User: What surface does this antibody Fv cover on its target, a bacterial ParE-like toxin domain-containing protein?

Target: MKHLTLPRFWQCYHQLPKEIQALADKNYELLKVDPYHPSLHFKKVGRRKQLQSVRVGDSYRALGVEKSEGIVWFWIGTHGDYDAILAQK

Starting binder: VH: QVQLVQSGAEVKKPGSSVKVSCKASGYTFTDYYMSWVRQAPGQGLEYLGIIDPDDGETNYNEKFKGRVTITADKSTSTAYMELSSLRSEDTAVYYCARDTNKDTDDLDGYDVWGQGTMVTVSS VL: DVVMTQSPLSLPVTLGQPASISCRSSQSNDLYPFLYDYYWFQQRPGQSPRRLIYKASNRSSGVPDRFSGSGSGTDFTLKISRVEAEDVGVYYCMQSFVFVDTFGQGTKLEIK

Structure prediction before any mutation:
């Protein structure tokens, strides 16, 4: 499965604490080799099959959308901001 | 043929609860989300929430969170919507509707609707 | 909260003439446009709603080609090229987002 990123993802990523950036990097490598590893909690979100999420530690999440060319990651941030995005707030 | 059949009309007192059933047939129940919508007399449509019938995961319209509970029984291919602490403004026709297919394209929901269940809340 | 505003709310039309119904979303979707979807429903008197249009412009199976949907951003339109007697009813637009669906208030179409 191919993984791609939007510029907005990196804008969000660089605002994260350094230790969370490192954990996101680790989780990306794990996602490529073992996407069903329990620590990732890699899953479809809501009723949109193409909308995917991954945990980055307990307090952070990443969002991507599945396209024909692979998953395009567009956002990373806190669990609270993740909930706000999904609730359209 | 794909069909959603709902339970019959209900008359309830304020403060009580109502549970409406929606039995699916003609398709694989756990392959599709199920959404619930209501319509007060002379009013428009209002979204209540959605369930994944396979794992029971739900999401609710914030307006009804805390009062609405949506469940599904895989063994009977039946979804349920329960609304508690009923008020007169909850008087409405309640609909179930088949939402998107989980395995294909999730952009074509609401293709089949139940016949509606009238719930009247009066003292 | 998202509001879907329809115009007009009442639409008297002469048989055989075109009709057009507008729908506007109160919320911009320019950041995450791929998370939104738009529908049109028809509700004939005494009946359950029926989906006419999904993905803003796709006709549902069995919907006559005189119905068409269009629009982008916050502005969406349902058009009926030639109104027939069976088209009487109320028409609703709806925005679908990840966990939340929001209906417009409805447009009542009548034959005058």
């Amino acid at each position: 499965m191919k993984h791609l990123t939007l510029p907005r993802f990196w804008q969000c990523y660089h605002q994260l604490p350094k230790e969370i950036q490192a954990l996101a990097d680790k989780n990306y490598e794990l996602l490529k080799v073992d996407p069903y590893h329990p620590s990732l909690h890699f899953k479809k979100v809501g009723r949109r099959k193409q909308l995917q999420s991954v945990r980055v530690g307990d307090s952070y999440r990443a969002l991507g959308v599945e396209k024909s060319e692979g998953i395009v990651w567009f956002w990373i941030g806190t669990h609270g901001d993740y909930d706000a995005i999904l609730a359209q707030k | 043929q794909v069909q959603l059949v709902q339970s019959g009309a209900e008359v309830k007192k304020p403060g009580s609860s109502v549970k409406v059933s929606c039995k699916a047939s003609g398709y694989t129940f756990t392959d599709y989300y199920m959404s619930w919508v209501r319509q007060a007399p002379g009013q428009g449509l209002e979204y209540l929430g959605i369930i994944d019938p396979d794992d029971g995961e739900t999401n609710y319209n914030e307006k009804f969170k805390g009062r609405v509970t949506i469940t599904a029984d895989k063994s009977t291919s039946t979804a349920y919507m329960e609304l508690s602490s009923l008020r007169s403004e909850d008087t409405a026709v309640y609909y179930c509707a088949r939402d998107t297919n989980k395995d294909t394209d999730d952009l074509d929901g609401y293709d089949v609707w139940g016949q509606g269940t009238m719930v009247t809340v009066s003292s | 909260d998202v509001v879907m505003t329809q115009s007009p709310l009442s639409l008297p039309v002469t048989l055989g003439q075109p009709a057009s119904i507008s729908c506007r979303s109160s919320q911009s979707n320019d950041l995450y446009p791929f998370l939104y979807d738009y529908y049109w429903f028809q509700q004939r008197p005494g009946q359950s709603p029926r989906r006419l249009i999904y993905k803003a412009s796709n006709r549902s199976s069995g919907v006559p080609d005189r119905f068409s949907g269009s629009g982008s951003g916050t502005d969406f339109t349902l058009k009926i090229s030639r109104v027939e007697a069976e088209d009487v009813g109320v028409y609703y637009c709806m925005q679908s987002f990840v966990f939340v669906d929001t209906f417009g208030q409805g447009t009542k179409l009548e034959i005058k």

Expert: It covers a basic loop, R47 to K49, and a hydrophobic patch including L51, F74 and L86. Target residues carry no prefix, H: and L: mark the binder's heavy and light chains, and numbering is sequential along each chain. Every structure and change in binding here is computed, not measured. Each mutant is compared with its parent, the best design so far.

User: H:D103 hydrogen-bonds to K49 through its backbone, and L:S96 bonds to R47 and R48. Explain what H:D103G/L:S96L does to binding.

Expert: It leaves predicted binding about unchanged, so the parent stays. The binder shifts, glycine makes no lasting contact, and leucine rests against R48. New contacts between H:Y33 and R48 may offset the lost bonds.

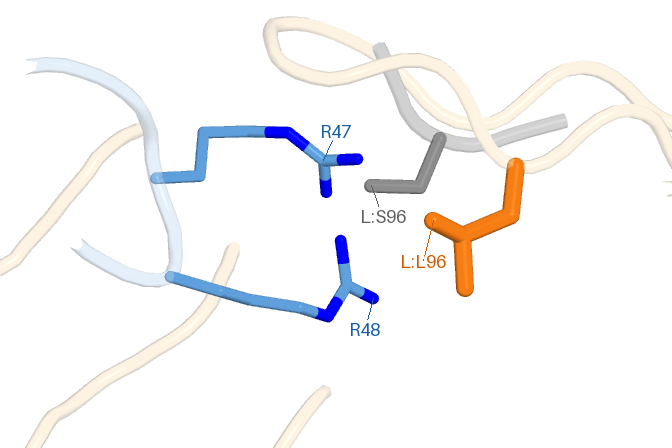
L:S96L is shown with R47 and R48, with the old side chain gray, the new orange and target residues blue. Each close-up shows one of several predicted models, with close polar atoms joined by dashes; a bond that most other predictions lack is treated as absent in the text.

User: L:L31 grazes R8, L:Y36 hydrogen-bonds to Q88, and L:D101 salt-bridges R47. If we make L:L31K/L:Y36F/L:D101T, do we lose affinity?

Expert: Yes, predicted affinity falls. No reliable pose emerges, so blaming the missing hydroxyl or acid is only an inference.

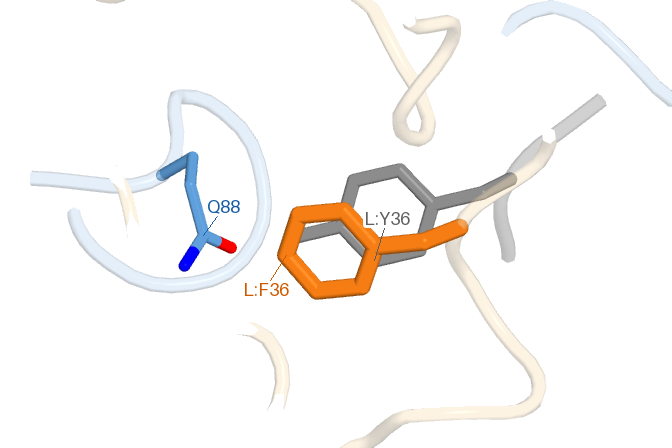
L:Y36F is shown with Q88.

User: H:D106 brushes R47, H:L107 contacts R48, and L:F34 lies against V65 and F74. Would H:D106W/H:L107D/L:F34N tighten or loosen the grip?

Expert: Neither, by prediction. In a shifted pose, tryptophan meets Q50, aspartate has no stable partner, and asparagine contacts K67. Gains and losses may cancel.

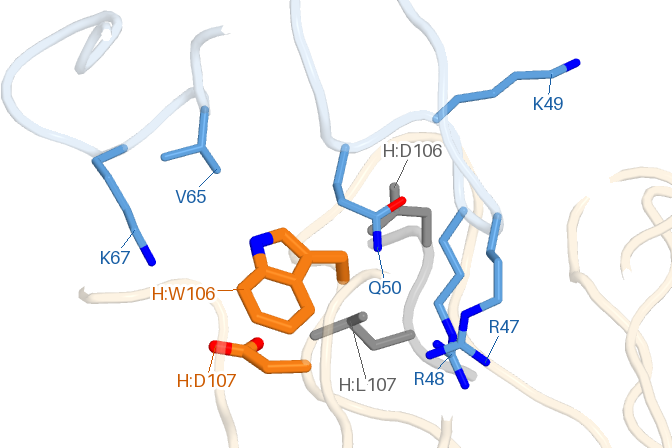
H:D106W/H:L107D is shown with R47 to Q50, V65 and K67.

User: L:Y32 bonds to R8 and touches F74, and L:Y36 bonds to Q88, while L:L31 and L:V100 skim R8 and R47 respectively. With L:L31P/L:Y32F/L:Y36K/L:V100T, would the complex be more or less stable?

Expert: More stable in the model, and this becomes the parent. The pose moves, with phenylalanine settling among R8, F74, W75 and I85. The proline and threonine backbones bond to R8 and R47 respectively, while lysine hardly reaches Q88. Dropping the hydroxyl may suit the ring to that largely hydrophobic patch, though no substitution is isolated.

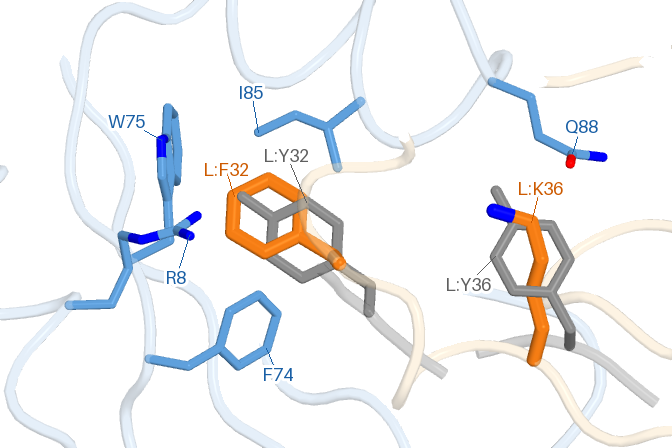
L:Y32F/L:Y36K is shown with R8, F74, W75, I85 and Q88.

User: H:D106 now has no regular partner, while L:F97 touches Q88 and bonds to R47 through its backbone. Does H:D106Y/L:F97H leave binding intact?

Expert: Yes, predicted binding is essentially untouched, and the parent stays. Tyrosine reaches R48, Q50 and V65, while histidine keeps the backbone bond but loses Q88. The added packing brings no clear net benefit.

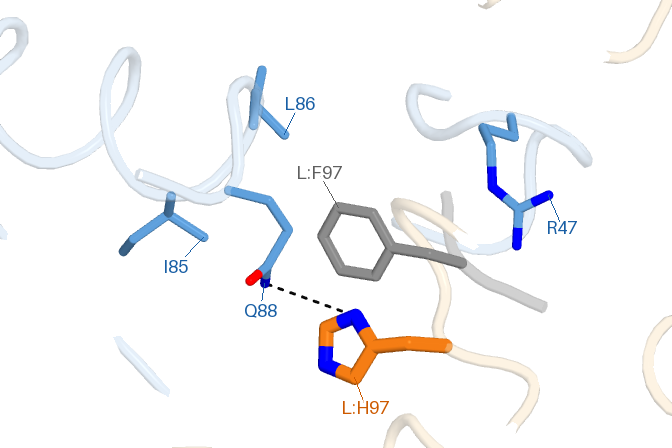
L:F97H is shown with R47, I85, L86 and Q88.

User: H:D103 makes no lasting contact, while L:V98 touches L51 and holds R47 through its backbone. Is the H:D103Y/L:V98Q mutant a stronger binder?

Expert: No, it is predicted to be far weaker, with no dependable pose. Polar glutamine may fit poorly beside L51 and disturb the backbone bonds, though the bulky tyrosine could contribute.

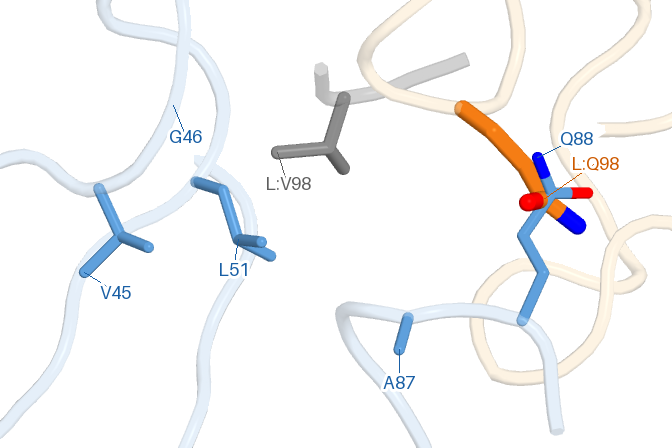
L:V98Q is overlaid on the parent's pose near V45, G46, L51 and Q88.

User: H:Y33 contacts R48, L:P31 bonds to R8, L:L35 touches F74, and L:F99 lies on G46 and L86. What does H:Y33E/L:P31I/L:L35I/L:F99R do to binding?

Expert: It greatly impairs predicted binding, and the new contacts cannot be placed with confidence. Removing two aromatic rings and bringing arginine toward a basic loop are plausible causes.

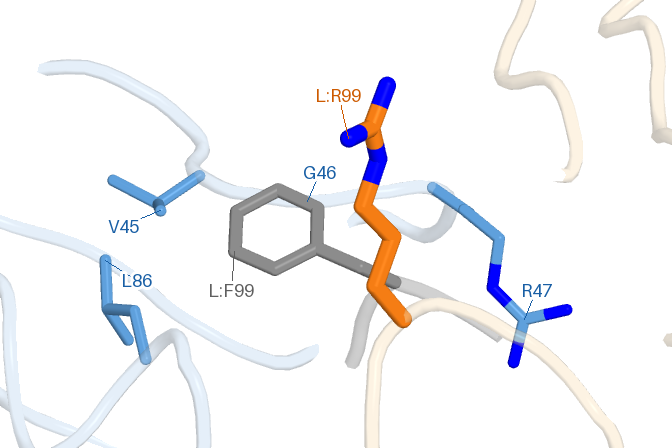
L:F99R is overlaid on the parent's pose near V45, G46, R47 and L86.

User: L:F34 rests on F74, and H:D103 remains unengaged. Do we lose affinity with H:D103S/L:F34N?

Expert: Yes, computed affinity falls. Serine finds no partner, and asparagine meets K67 instead of F74. Lost aromatic packing may matter, but L:F34N also appears in an earlier neutral mutant, so any cost seems to depend on context.

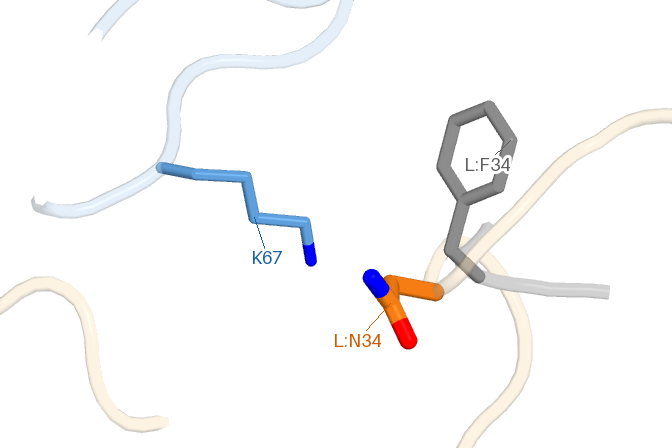
L:F34N is shown with K67, with the parent overlaid on the mutant's pose.

User: H:N59 touches R47, H:D99 salt-bridges R48, H:L107 skims R48 and Q50, and L:S96 bonds to both arginines. Would H:N59Y/H:D99Y/H:L107Q/L:S96Y tighten or loosen the grip?

Expert: Loosen it greatly, the prediction says. There is no trustworthy pose, but three tyrosines could crowd the arginines while displacing their polar partners.

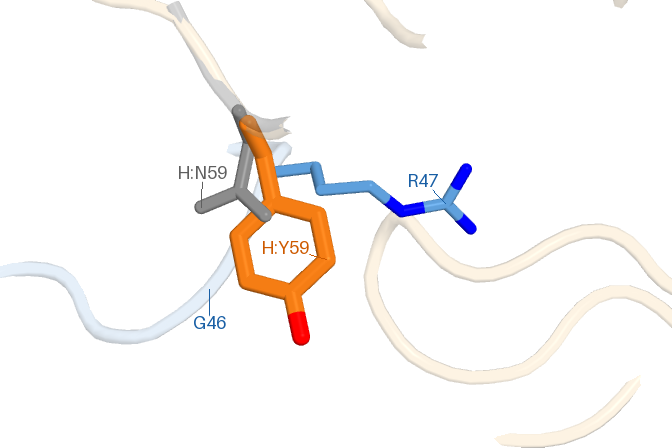
H:N59Y is overlaid on the parent's pose near G46 and R47.

User: L:N29 has no settled contact, L:F99 lies on G46 and L86, and the L:T100 backbone bonds to R47. If L:N29H/L:F99Y/L:T100S went in, would the complex be more or less stable?

Expert: More stable, as modelled, making this the parent. Tyrosine keeps the ring's contacts, adds R47 and hydrogen-bonds to the G46 backbone. Serine retains the R47 bond, and histidine stays unengaged. The new hydroxyl is a plausible contributor, though it is not tested alone.

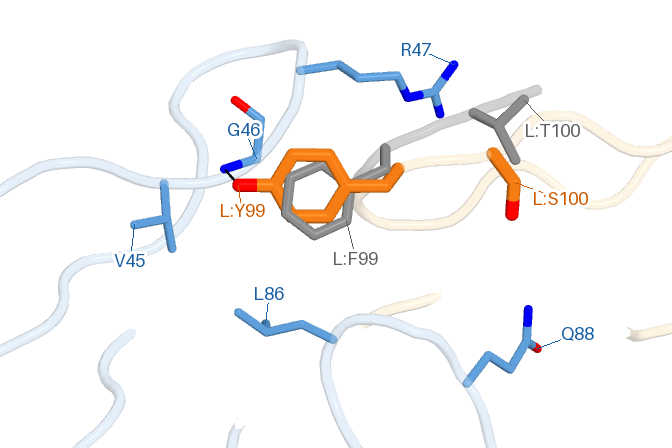
L:F99Y/L:T100S is shown with V45, G46, R47, L86 and Q88.

User: H:I50 lies against R47 and R48, and H:D99 salt-bridges R48. Does H:I50E/H:D99Q leave binding intact?

Expert: No, it severely impairs predicted binding. Glutamate pairs with both arginines and glutamine touches R48, but the pose shifts and H:D52 loses its salt bridge to K49. Apparently an acid's placement matters more than its mere presence.

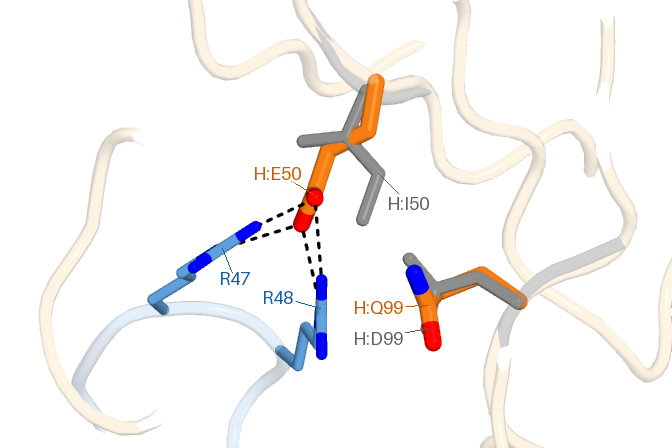
H:I50E/H:D99Q is shown with R47 and R48, with the parent overlaid on the mutant's pose.

User: H:D105 bonds to the S68 backbone, L:L35 touches L51 and F74, L:K36 bonds to Q88, and L:D101 pairs with R47 and R48. Is H:D105A/L:L35E/L:K36D/L:D101G a stronger binder?

Expert: No, it is expected to be much weaker, and its pose is uncertain. Losing those salt bridges and putting charge against the hydrophobic patch could both hurt.

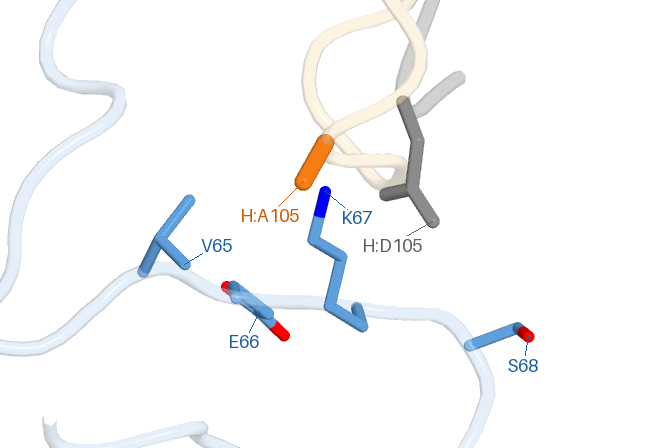
H:D105A is shown with V65 to S68.

User: H:T100 contacts R48, H:Y110 grazes it, and the L:P31 backbone bonds to R8. Explain what H:T100D/H:Y110E/L:P31Q does.

Expert: It impairs modelled binding. Aspartate salt-bridges R48, glutamate finds no partner, and glutamine keeps the R8 bond. However, the binder shifts, separating H:Y33 from R48 and breaking the H:Y47 bond to R47, which may outweigh the new pairing.

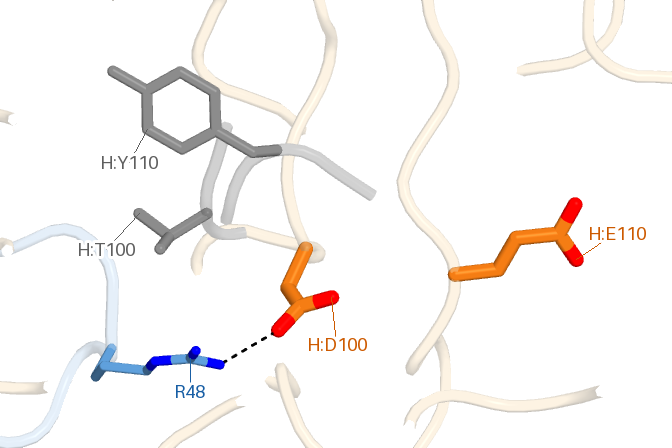
H:T100D/H:Y110E is shown with R48, with the parent overlaid on the mutant's pose.

User: H:D52 pairs with K49, and L:Y99 contacts G46, R47 and L86. If we make H:D52W/L:Y99D, do we lose affinity?

Expert: Yes, predicted affinity drops. Tryptophan makes no lasting contact, and aspartate only bonds to the R47 backbone, probably too little to replace a salt bridge and the ring's packing.

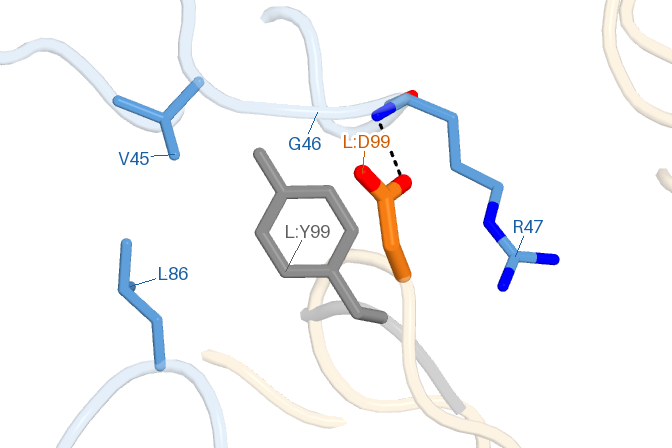
L:Y99D is shown with V45, G46, R47 and L86.

User: L:P31 has its backbone bond to R8, and L:P33 has no regular contact. Would L:P31A/L:P33D tighten or loosen the grip?

Expert: Tighten it greatly, by prediction, and both substitutions are kept. Alanine rests against R8, while aspartate stays unengaged. Elsewhere L:H29 reaches I85, and L:D1 and L:Q27 bond to the Q88 backbone, though L:K36 lets go of Q88. The local contacts hardly explain the gain, but removing two prolines may let the loop settle differently.

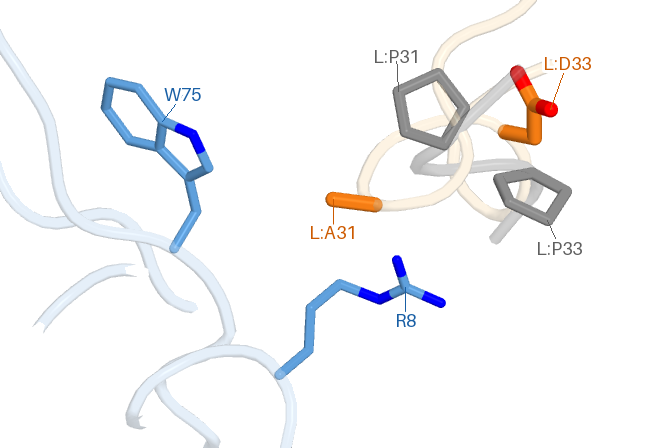
L:P31A/L:P33D is shown with R8 and W75.

User: Which design is best overall?

Expert: That last mutant, which is predicted to bind far better than the start. It carries L:N29H/L:L31A/L:Y32F/L:P33D/L:Y36K/L:F99Y/L:V100S, with the heavy chain unchanged.

Final binder: VH: QVQLVQSGAEVKKPGSSVKVSCKASGYTFTDYYMSWVRQAPGQGLEYLGIIDPDDGETNYNEKFKGRVTITADKSTSTAYMELSSLRSEDTAVYYCARDTNKDTDDLDGYDVWGQGTMVTVSS VL: DVVMTQSPLSLPVTLGQPASISCRSSQSHDAFDFLKDYYWFQQRPGQSPRRLIYKASNRSSGVPDRFSGSGSGTDFTLKISRVEAEDVGVYYCMQSFVYSDTFGQGTKLEIK

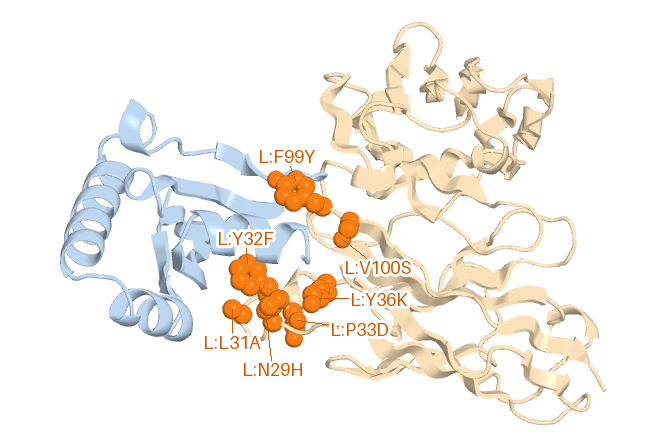
The final complex shows the target in pale blue, the binder in pale orange and the changed side chains as orange spheres.

User: What does this target want from a binder?

Expert: At the basic loop, the predictions favor well-placed acids: H:D99 at R48, L:D101 at R47 and R48, and H:D52, H:D55 and H:E57 at K49. They also favor packing around the arginines from H:Y33, H:Y47 and H:I50, with backbone bonds from the third light-chain loop to R47.

On the hydrophobic patch, they favor nonpolar side chains at L:F32, L:F34, L:L35 and L:V98, with tyrosine at L:Y99 spanning G46 and L86. Alanine and aspartate together are preferred to prolines at L:31 and L:33.

They disfavor combinations that crowd the arginines, remove their acidic partners or put charge at H:I50, L:L35 or L:Y99, and extra acids are no sure gain. Since every mutant combines substitutions, these preferences at single positions remain inferences.